Target, a META domain-containing protein from Ideonella: MEHRPLRGTYWKVVELGGAKVAVSDRVQEPHLNFSASELRVSGSSGCNRLMGSFEHQGAALKFGPLAGTRMACLEPALASQEQQIFTQLQRVRSYRIHGDDLALLDATGQVSLKLQSVMLR

Starting minibinder, 82 residues: MILADFEIEIDNKDVFVPIGYNEDGNLQYDFIIDGNDFVAVEVTPDGKAVPTMISSSKYKKLAKKLVKVAKEYTKENPEKLQ

A model of the two together, with the target as the first chain:
Amino acid sequence: MEHRPLRGTYWKVVELGGAKVAVSDRVQEPHLNFSASELRVSGSSGCNRLMGSFEHQGAALKFGPLAGTRMACLEPALASQEQQIFTQLQRVRSYRIHGDDLALLDATGQVSLKLQSVMLR
Amino acid sequence: MILADFEIEIDNKDVFVPIGYNEDGNLQYDFIIDGNDFVAVEVTPDGKAVPTMISSSKYKKLAKKLVKVAKEYTKENPEKLQ
Repeated sequence: MEHRPLRGTYWKVVELGGAKVAVSDRVQEPHLNFSASELRVSGSSGCNRLMGSFEHQGAALKFGPLAGTRMACLEPALASQEQQIFTQLQRVRSYRIHGDDLALLDATGQVSLKLQSVMLR
Repeated sequence: MILADFEIEIDNKDVFVPIGYNEDGNLQYDFIIDGNDFVAVEVTPDGKAVPTMISSSKYKKLAKKLVKVAKEYTKENPEKLQ
């Protein structure tokens, strides 16, 4: 089975802390893109763009400080989800890829985020 | 929430630009460069535009051009930004 690379792949966030993410036509889909050429991540928390640095060695993965834009996030569920994305990303210590699926894991090995590849787009 | 969006090509880069109000009540332009990096620009009600985030320092010169784009779009398209 061929696995997608972590870097250079568009990763759509599909689960956050064990729950399916909410989507809305009024915001961007939550996603991450790990730069193929730099140790930088960018993407969207839904309401806002996010950016930051990351460290990556083997399965070890850790985000540096993350920053986001400040568009008003008027729906409470989307605002809560945005906050959870930032919180859960800061807990990530490793990752696992199986095919088109990415799991970001915390220090205990529990899944913080599940993502799916949209590389063909 | 996204009020409007547009696309431009500038400096041989494709830029997609969602626009919405930020937490201060000002317009925010998120210039997404080649689907990855971004420059965020805030436009106040009096038409003053400033960059608020630049995802990579290599876009500092481009950000100056994008500030002008945000200013002009705000002036030219008030009906889309209600």

The site combined a strand surface, carrying target N33, R40, S42 and R49 to M51, with loops around R26 and from A67 to E75. The binder's N-terminus and residues 21 to 28 met the loops, while binder D30, I32, N36, F38 and M53 lay against the strands. All structures and binding outcomes here are computed predictions, not measurements.

## Design 1: M1Q, G35T, Y73F

Together, M1Q, G35T and Y73F were predicted to enhance affinity. Q1 kept methionine's contacts with target R26 and A72 and also reached L74. T35 gained backbone hydrogen bonds to target N33 and S42, while position 73 stayed off the interface. No replacement could be credited alone, and all three entered the running best.

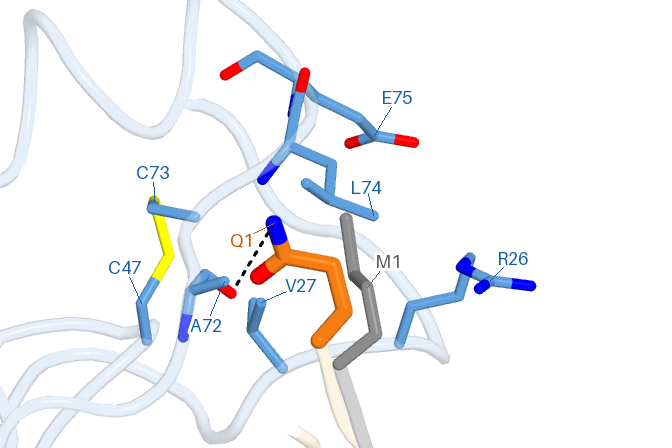
M1Q near target R26, A72 and L74, with the old side chain gray, the new one orange and target residues blue. The close-ups each come from a single predicted structure, whose polar contacts are dashed; the text counts only contacts that most of the models share.

## Design 2: Q1R, D30I

The Q1R, D30I form was predicted to perform far worse than the running best. Q1 had rested on target R26 and L74, and D30 on R49, but this binder could not be placed reliably. Adding positive charge and removing negative charge beside two arginines may have been responsible.

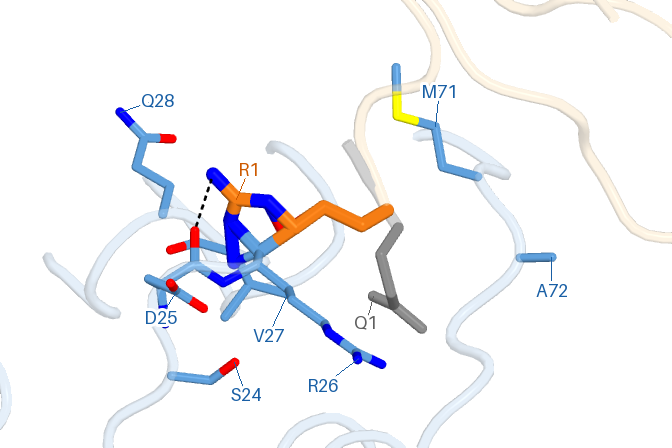
Q1R near target R26, V27 and A72.

## Design 3: N22D

With N22D, the modelled complex was much looser than with the running best. N22 had lain against target R70, and no dependable binding mode emerged with aspartate. An acid might seem suited to arginine, but this one preceded binder E23 and D24, and three consecutive negative charges may have unsettled the turn.

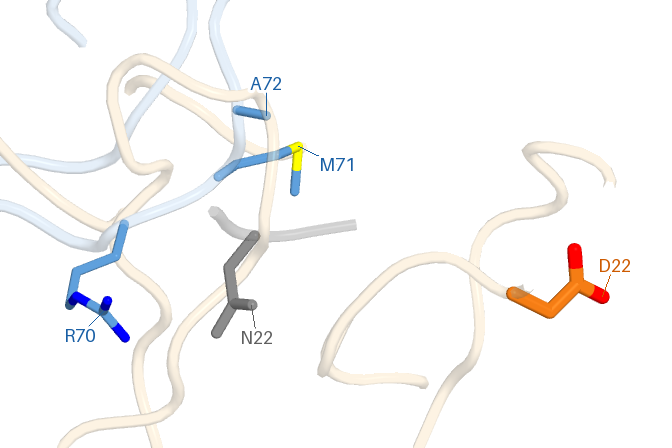
N22D overlaid on the earlier pose, beside target R70, M71 and A72.

## Design 4: I2L, D37Y

In the I2L, D37Y variant, the predicted interaction was greatly weakened. L2 held onto target R26 but lost V27. Y37 gave up aspartate's salt bridge to target R40 and only grazed S35, and two hydrogen bonds to target S42 disappeared. Either the altered branching or the lost charge could have mattered.

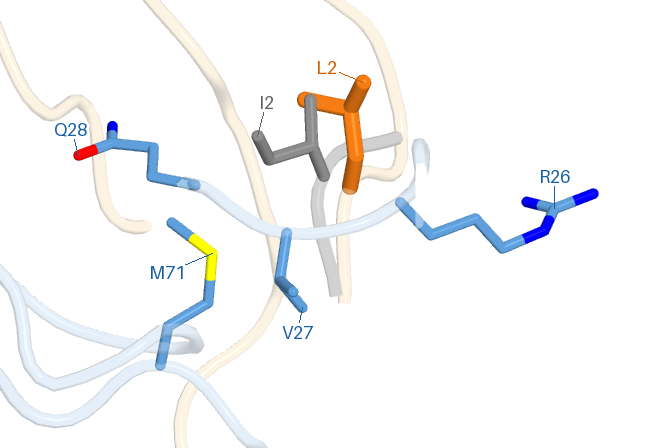
I2L beside target R26 and V27.

## Design 5: Q28R

Q28R was predicted to reduce affinity sharply. Binder Q28 had hydrogen-bonded to target T69 and the backbone of R70 and M71; with arginine, the binder's placement became uncertain. Glutamine's amide both donates and accepts hydrogen bonds, a role probably ill suited to a longer, positive donor beside target R70.

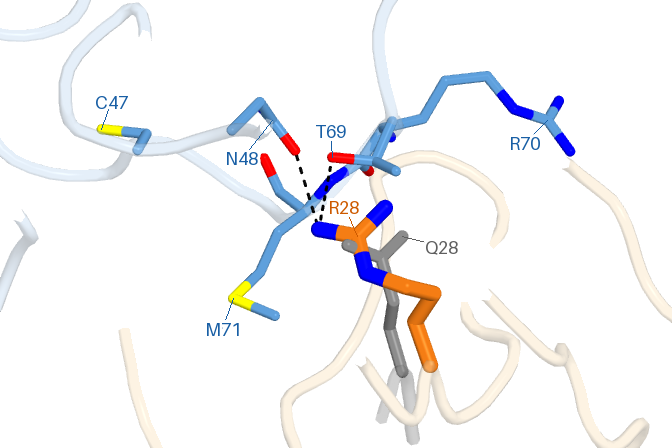
Q28R among target T69, R70 and M71.

## Design 6: N22G, I32E, I54V

Against the target, the N22G, I32E, I54V form fared far worse in the prediction than the running best. E32 and D30 both gained salt bridges to target R49, and position 54 remained marginal. However, G22 lost the packing against target R70, and binder Q28 lost bonds to T69 and R70. The new charge pairs apparently could not offset a poorer hold on that loop.

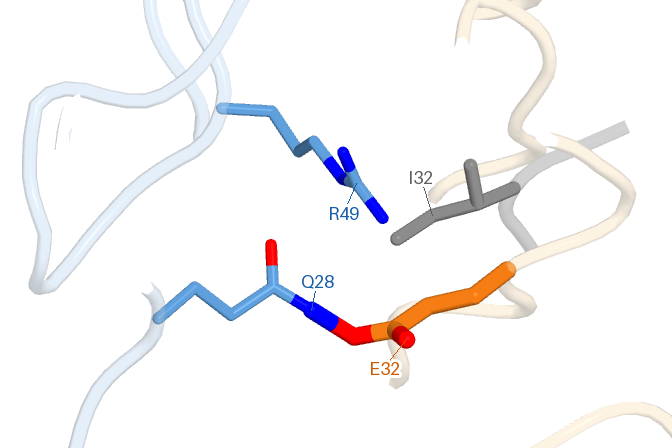
I32E beside target Q28 and R49.

## Design 7: Y21W

The complex bearing Y21W was predicted to be about as tight as the running best. Both residues bonded to target A72 through the backbone, which probably explains the tolerance for a larger ring. A salt bridge from binder E42 to target R70 was lost at no evident cost. Tyrosine was retained.

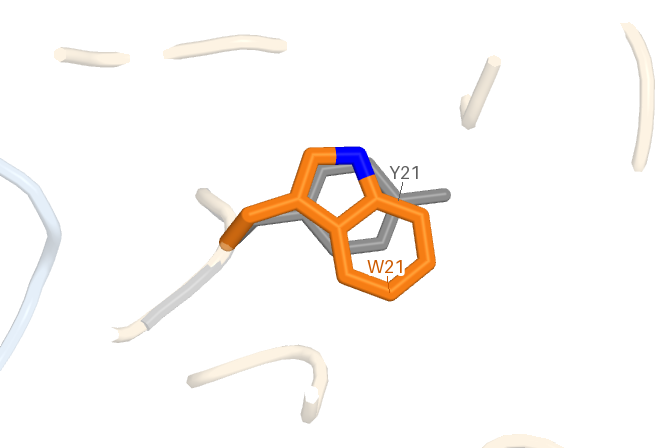
Y21W, with no target residue near enough to draw.

## Design 8: Q1M, I2P, S55F

In the Q1M, I2P, S55F variant, the computed interaction was weakened. M1 matched glutamine's contacts, and F55 added packing against target R40, S42 and M51. P2 touched target M71 but abandoned R26 and V27. Proline restricts the backbone and lacks an amide hydrogen, which may explain the lost backbone bond to R26.

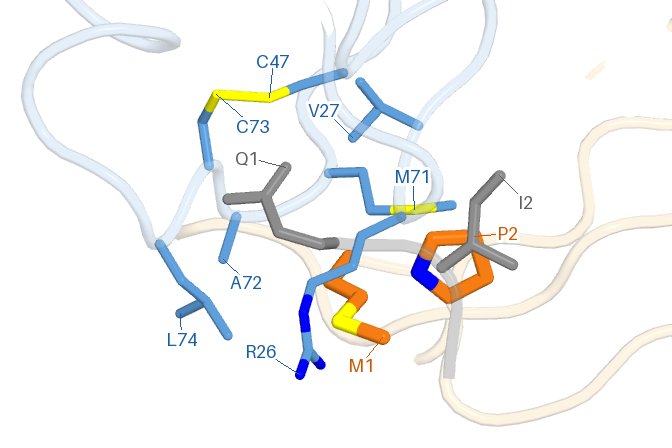
Q1M and I2P near target R26, V27, M71 and L74.

## Design 9: N22Q, E23F, M53Q

The prediction for N22Q, E23F and M53Q was a large loss of affinity. N22 had contacted target R70, E23 had only skimmed that loop, and M53 had covered target M51 and A67 to T69. No convincing complex formed. A polar amide may have suited methionine's patch poorly, though the replacements were not separated.

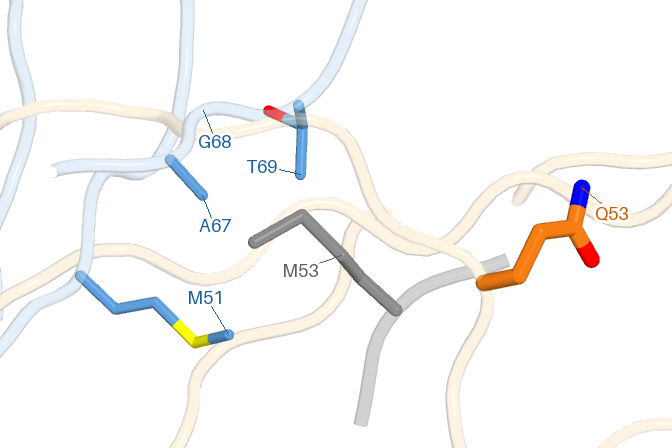
M53Q overlaid on the earlier pose, against target M51, A67, G68 and T69.

## Design 10: G20F, N36F, F38W

The G20F, N36F, F38W form was expected to bind far worse than the running best. G20 had sat near target M71, N36 had hydrogen-bonded to N33, R40 and S42, and F38 had rested on R49, M51 and T69. The variant found no clear orientation, plausibly because of added bulk and the loss of asparagine's amide.

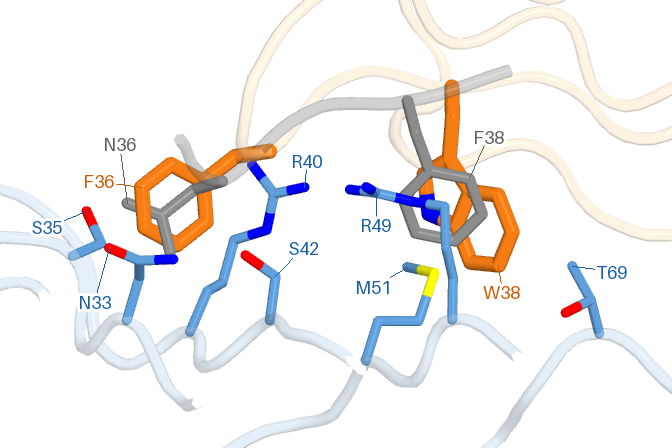
N36F and F38W over target N33, S42, R49 and M51.

## Design 11: Q1L, N22Y, Q28M

With Q1L, N22Y and Q28M, the complex was predicted to be much looser. The original amides had contacted target R26, L74 and T69 to M71, and their replacements gave no trustworthy arrangement. Methionine could not reproduce the side-chain hydrogen bonds of binder Q28, one possible cause among several.

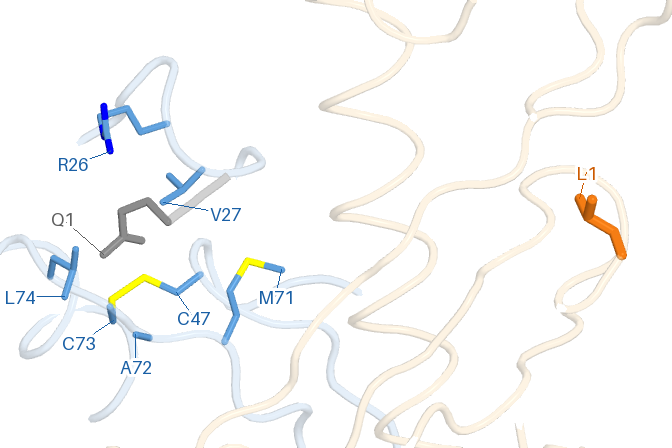
Q1L overlaid on the earlier pose, near target R26, A72 and L74.

## Design 12: T35G

In the T35G variant, the predicted interaction was strengthened. Restoring glycine removed this position's backbone bonds to target N33 and S42, but binder N36 regained its backbone bond to R49, and E23 its salt bridge to R70. Glycine's flexibility may have let the neighbouring strand settle better. This became the running best, so the earlier gain had not required threonine.

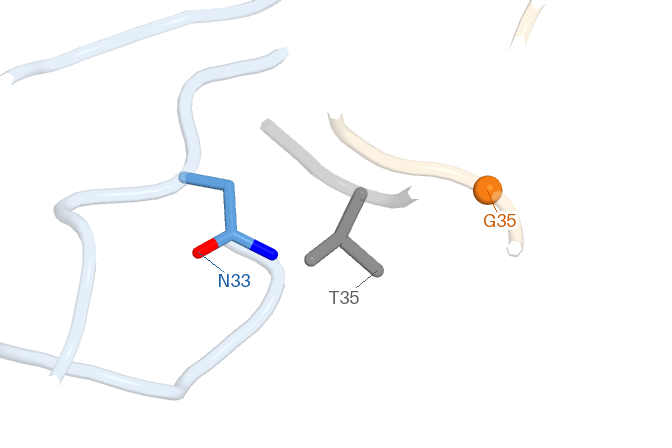
T35G beside target N33.

## Design 13: F38R

F38R was computed to be strongly affinity-reducing. The phenyl ring had lain across target R49, L50 and M51, whereas the arginine variant had no well-defined position. The replacement probably both removed nonpolar packing and brought a positive charge against R49.

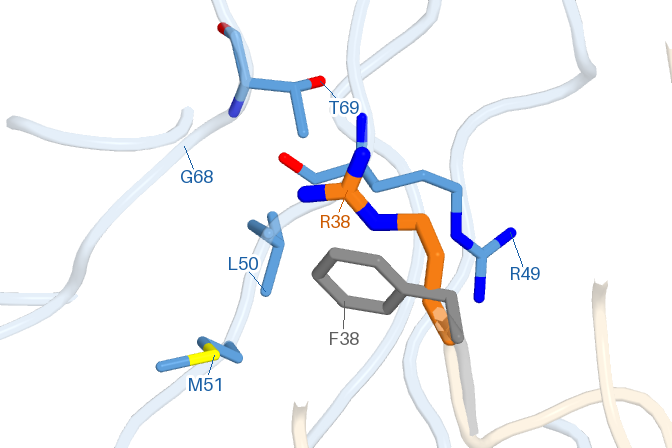
F38R overlaid on the earlier pose, above target R49, L50 and M51.

## Design 14: I2V, G20L, I54Q

The I2V, G20L, I54Q form performed far worse than the running best in the prediction. I2 had fitted against target R26 and V27, while G20 and I54 had merely brushed M71 and M51, respectively. With no reliable new contacts to examine, lost packing at position 2 and crowding at position 20 remained only possibilities.

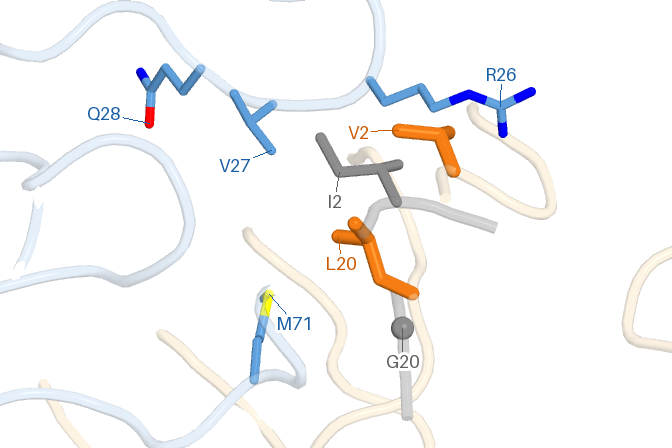
I2V and G20L near target R26, V27 and M71.

## Design 15: G20W

The modelled complex bearing G20W was far looser than with the running best. Glycine had scarcely contacted target M71, yet tryptophan alone left the binder without a credible placement. Every design enlarging this residue did badly, suggesting little room for a bulky side chain.

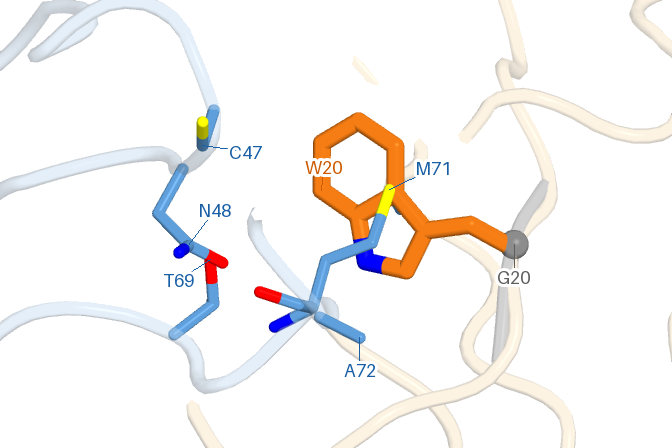
G20W overlaid on the earlier pose, near target N48, T69 and M71.

## Design 16: M53S

With M53S, the predicted interaction was greatly weakened. Serine lost all of methionine's packing against target M51 and A67 to T69, presumably being too short to reach. Binder D30 and F38 picked up contacts with target T69, but I2 came away from R26 and V27, hinting at a wider shift.

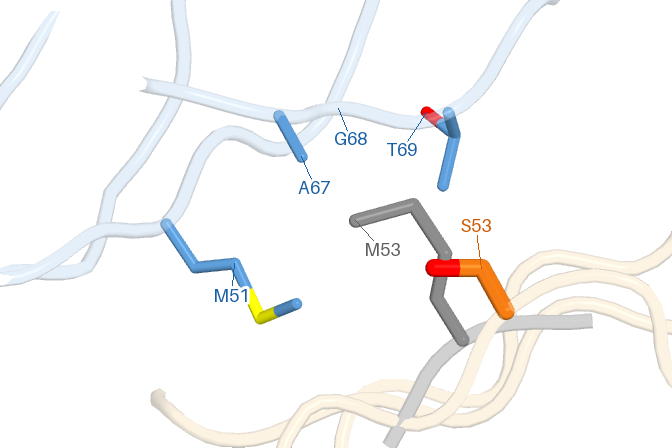
M53S facing target M51, A67, G68 and T69.

## Design 17: N22D, E23Y

The pair N22D and E23Y was predicted to enhance affinity. D22 stayed against target R70. Y23 traded glutamate's salt bridge and backbone bond with R70 for packing on A72 and a hydrogen bond to the C73 backbone, and binder Q28 gained a bond to target N48. Both replacements entered the running best.

N22D alone had done badly, so removing the adjacent acid may have made it tolerable. That earlier design also carried T35, however, and E23Y was never tried alone.

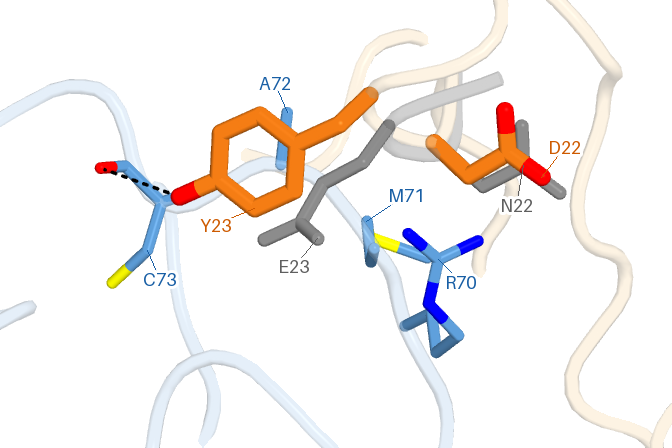
N22D and E23Y along target R70, M71, A72 and C73.

## Design 18: I2V, I19Y

The I2V, I19Y form was predicted to perform worse than the running best. V2 kept the backbone bond to target R26 but lost the packing against R26 and V27, while position 19 still only grazed M71. The shorter valine seemed the likelier cause, although it was not isolated.

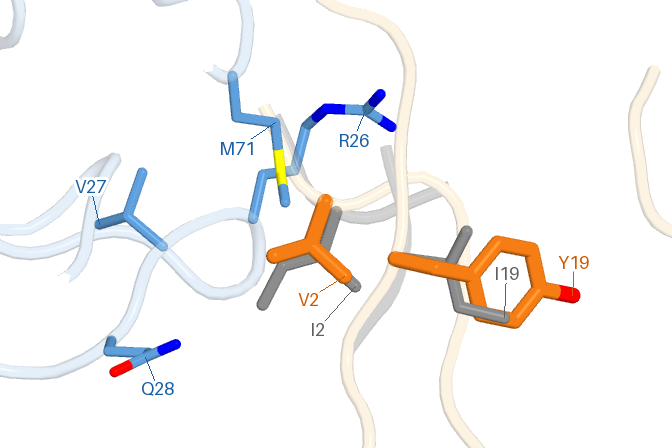
I2V and I19Y near target R26, V27 and M71.

## The final binder and the target's preferences

Design 17 was best overall, carrying M1Q, N22D, E23Y and Y73F, and was predicted to bind far better than the start, with a confidently modelled interface.

Its sequence: QILADFEIEIDNKDVFVPIGYDYDGNLQYDFIIDGNDFVAVEVTPDGKAVPTMISSSKYKKLAKKLVKVAKEFTKENPEKLQ

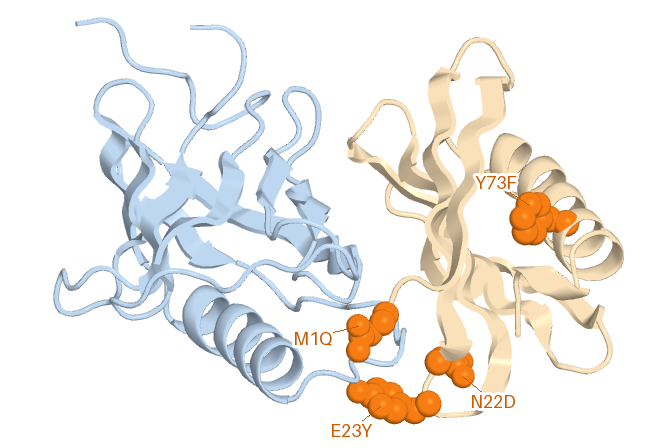
The final complex, with the target pale blue, the binder pale orange and side chains changed from the start as orange spheres.

Over the target's strands, the predictions favored substantial nonpolar side chains: binder F38 on R49 to M51, and M53 between M51 and the A67 to T69 loop. Neutral amides suited the hydrogen-bonding positions, with binder Q28 at target T69 to M71 and N36 at S42. At the loops, they favored isoleucine at binder position 2 against target R26 and V27, and Y23, alongside D22, against A72 and C73, with D24 left to pair with target R70.

Glycine was preferred at binder positions 20 and 35, while position 21 accepted either aromatic tried. The predictions argued against bulk at 20, arginine at 28 or 38, a small polar residue at 53 and, more tentatively, three consecutive acids at 22 to 24. They favored preserving the existing packing and amide hydrogen bonds over adding salt bridges at their expense.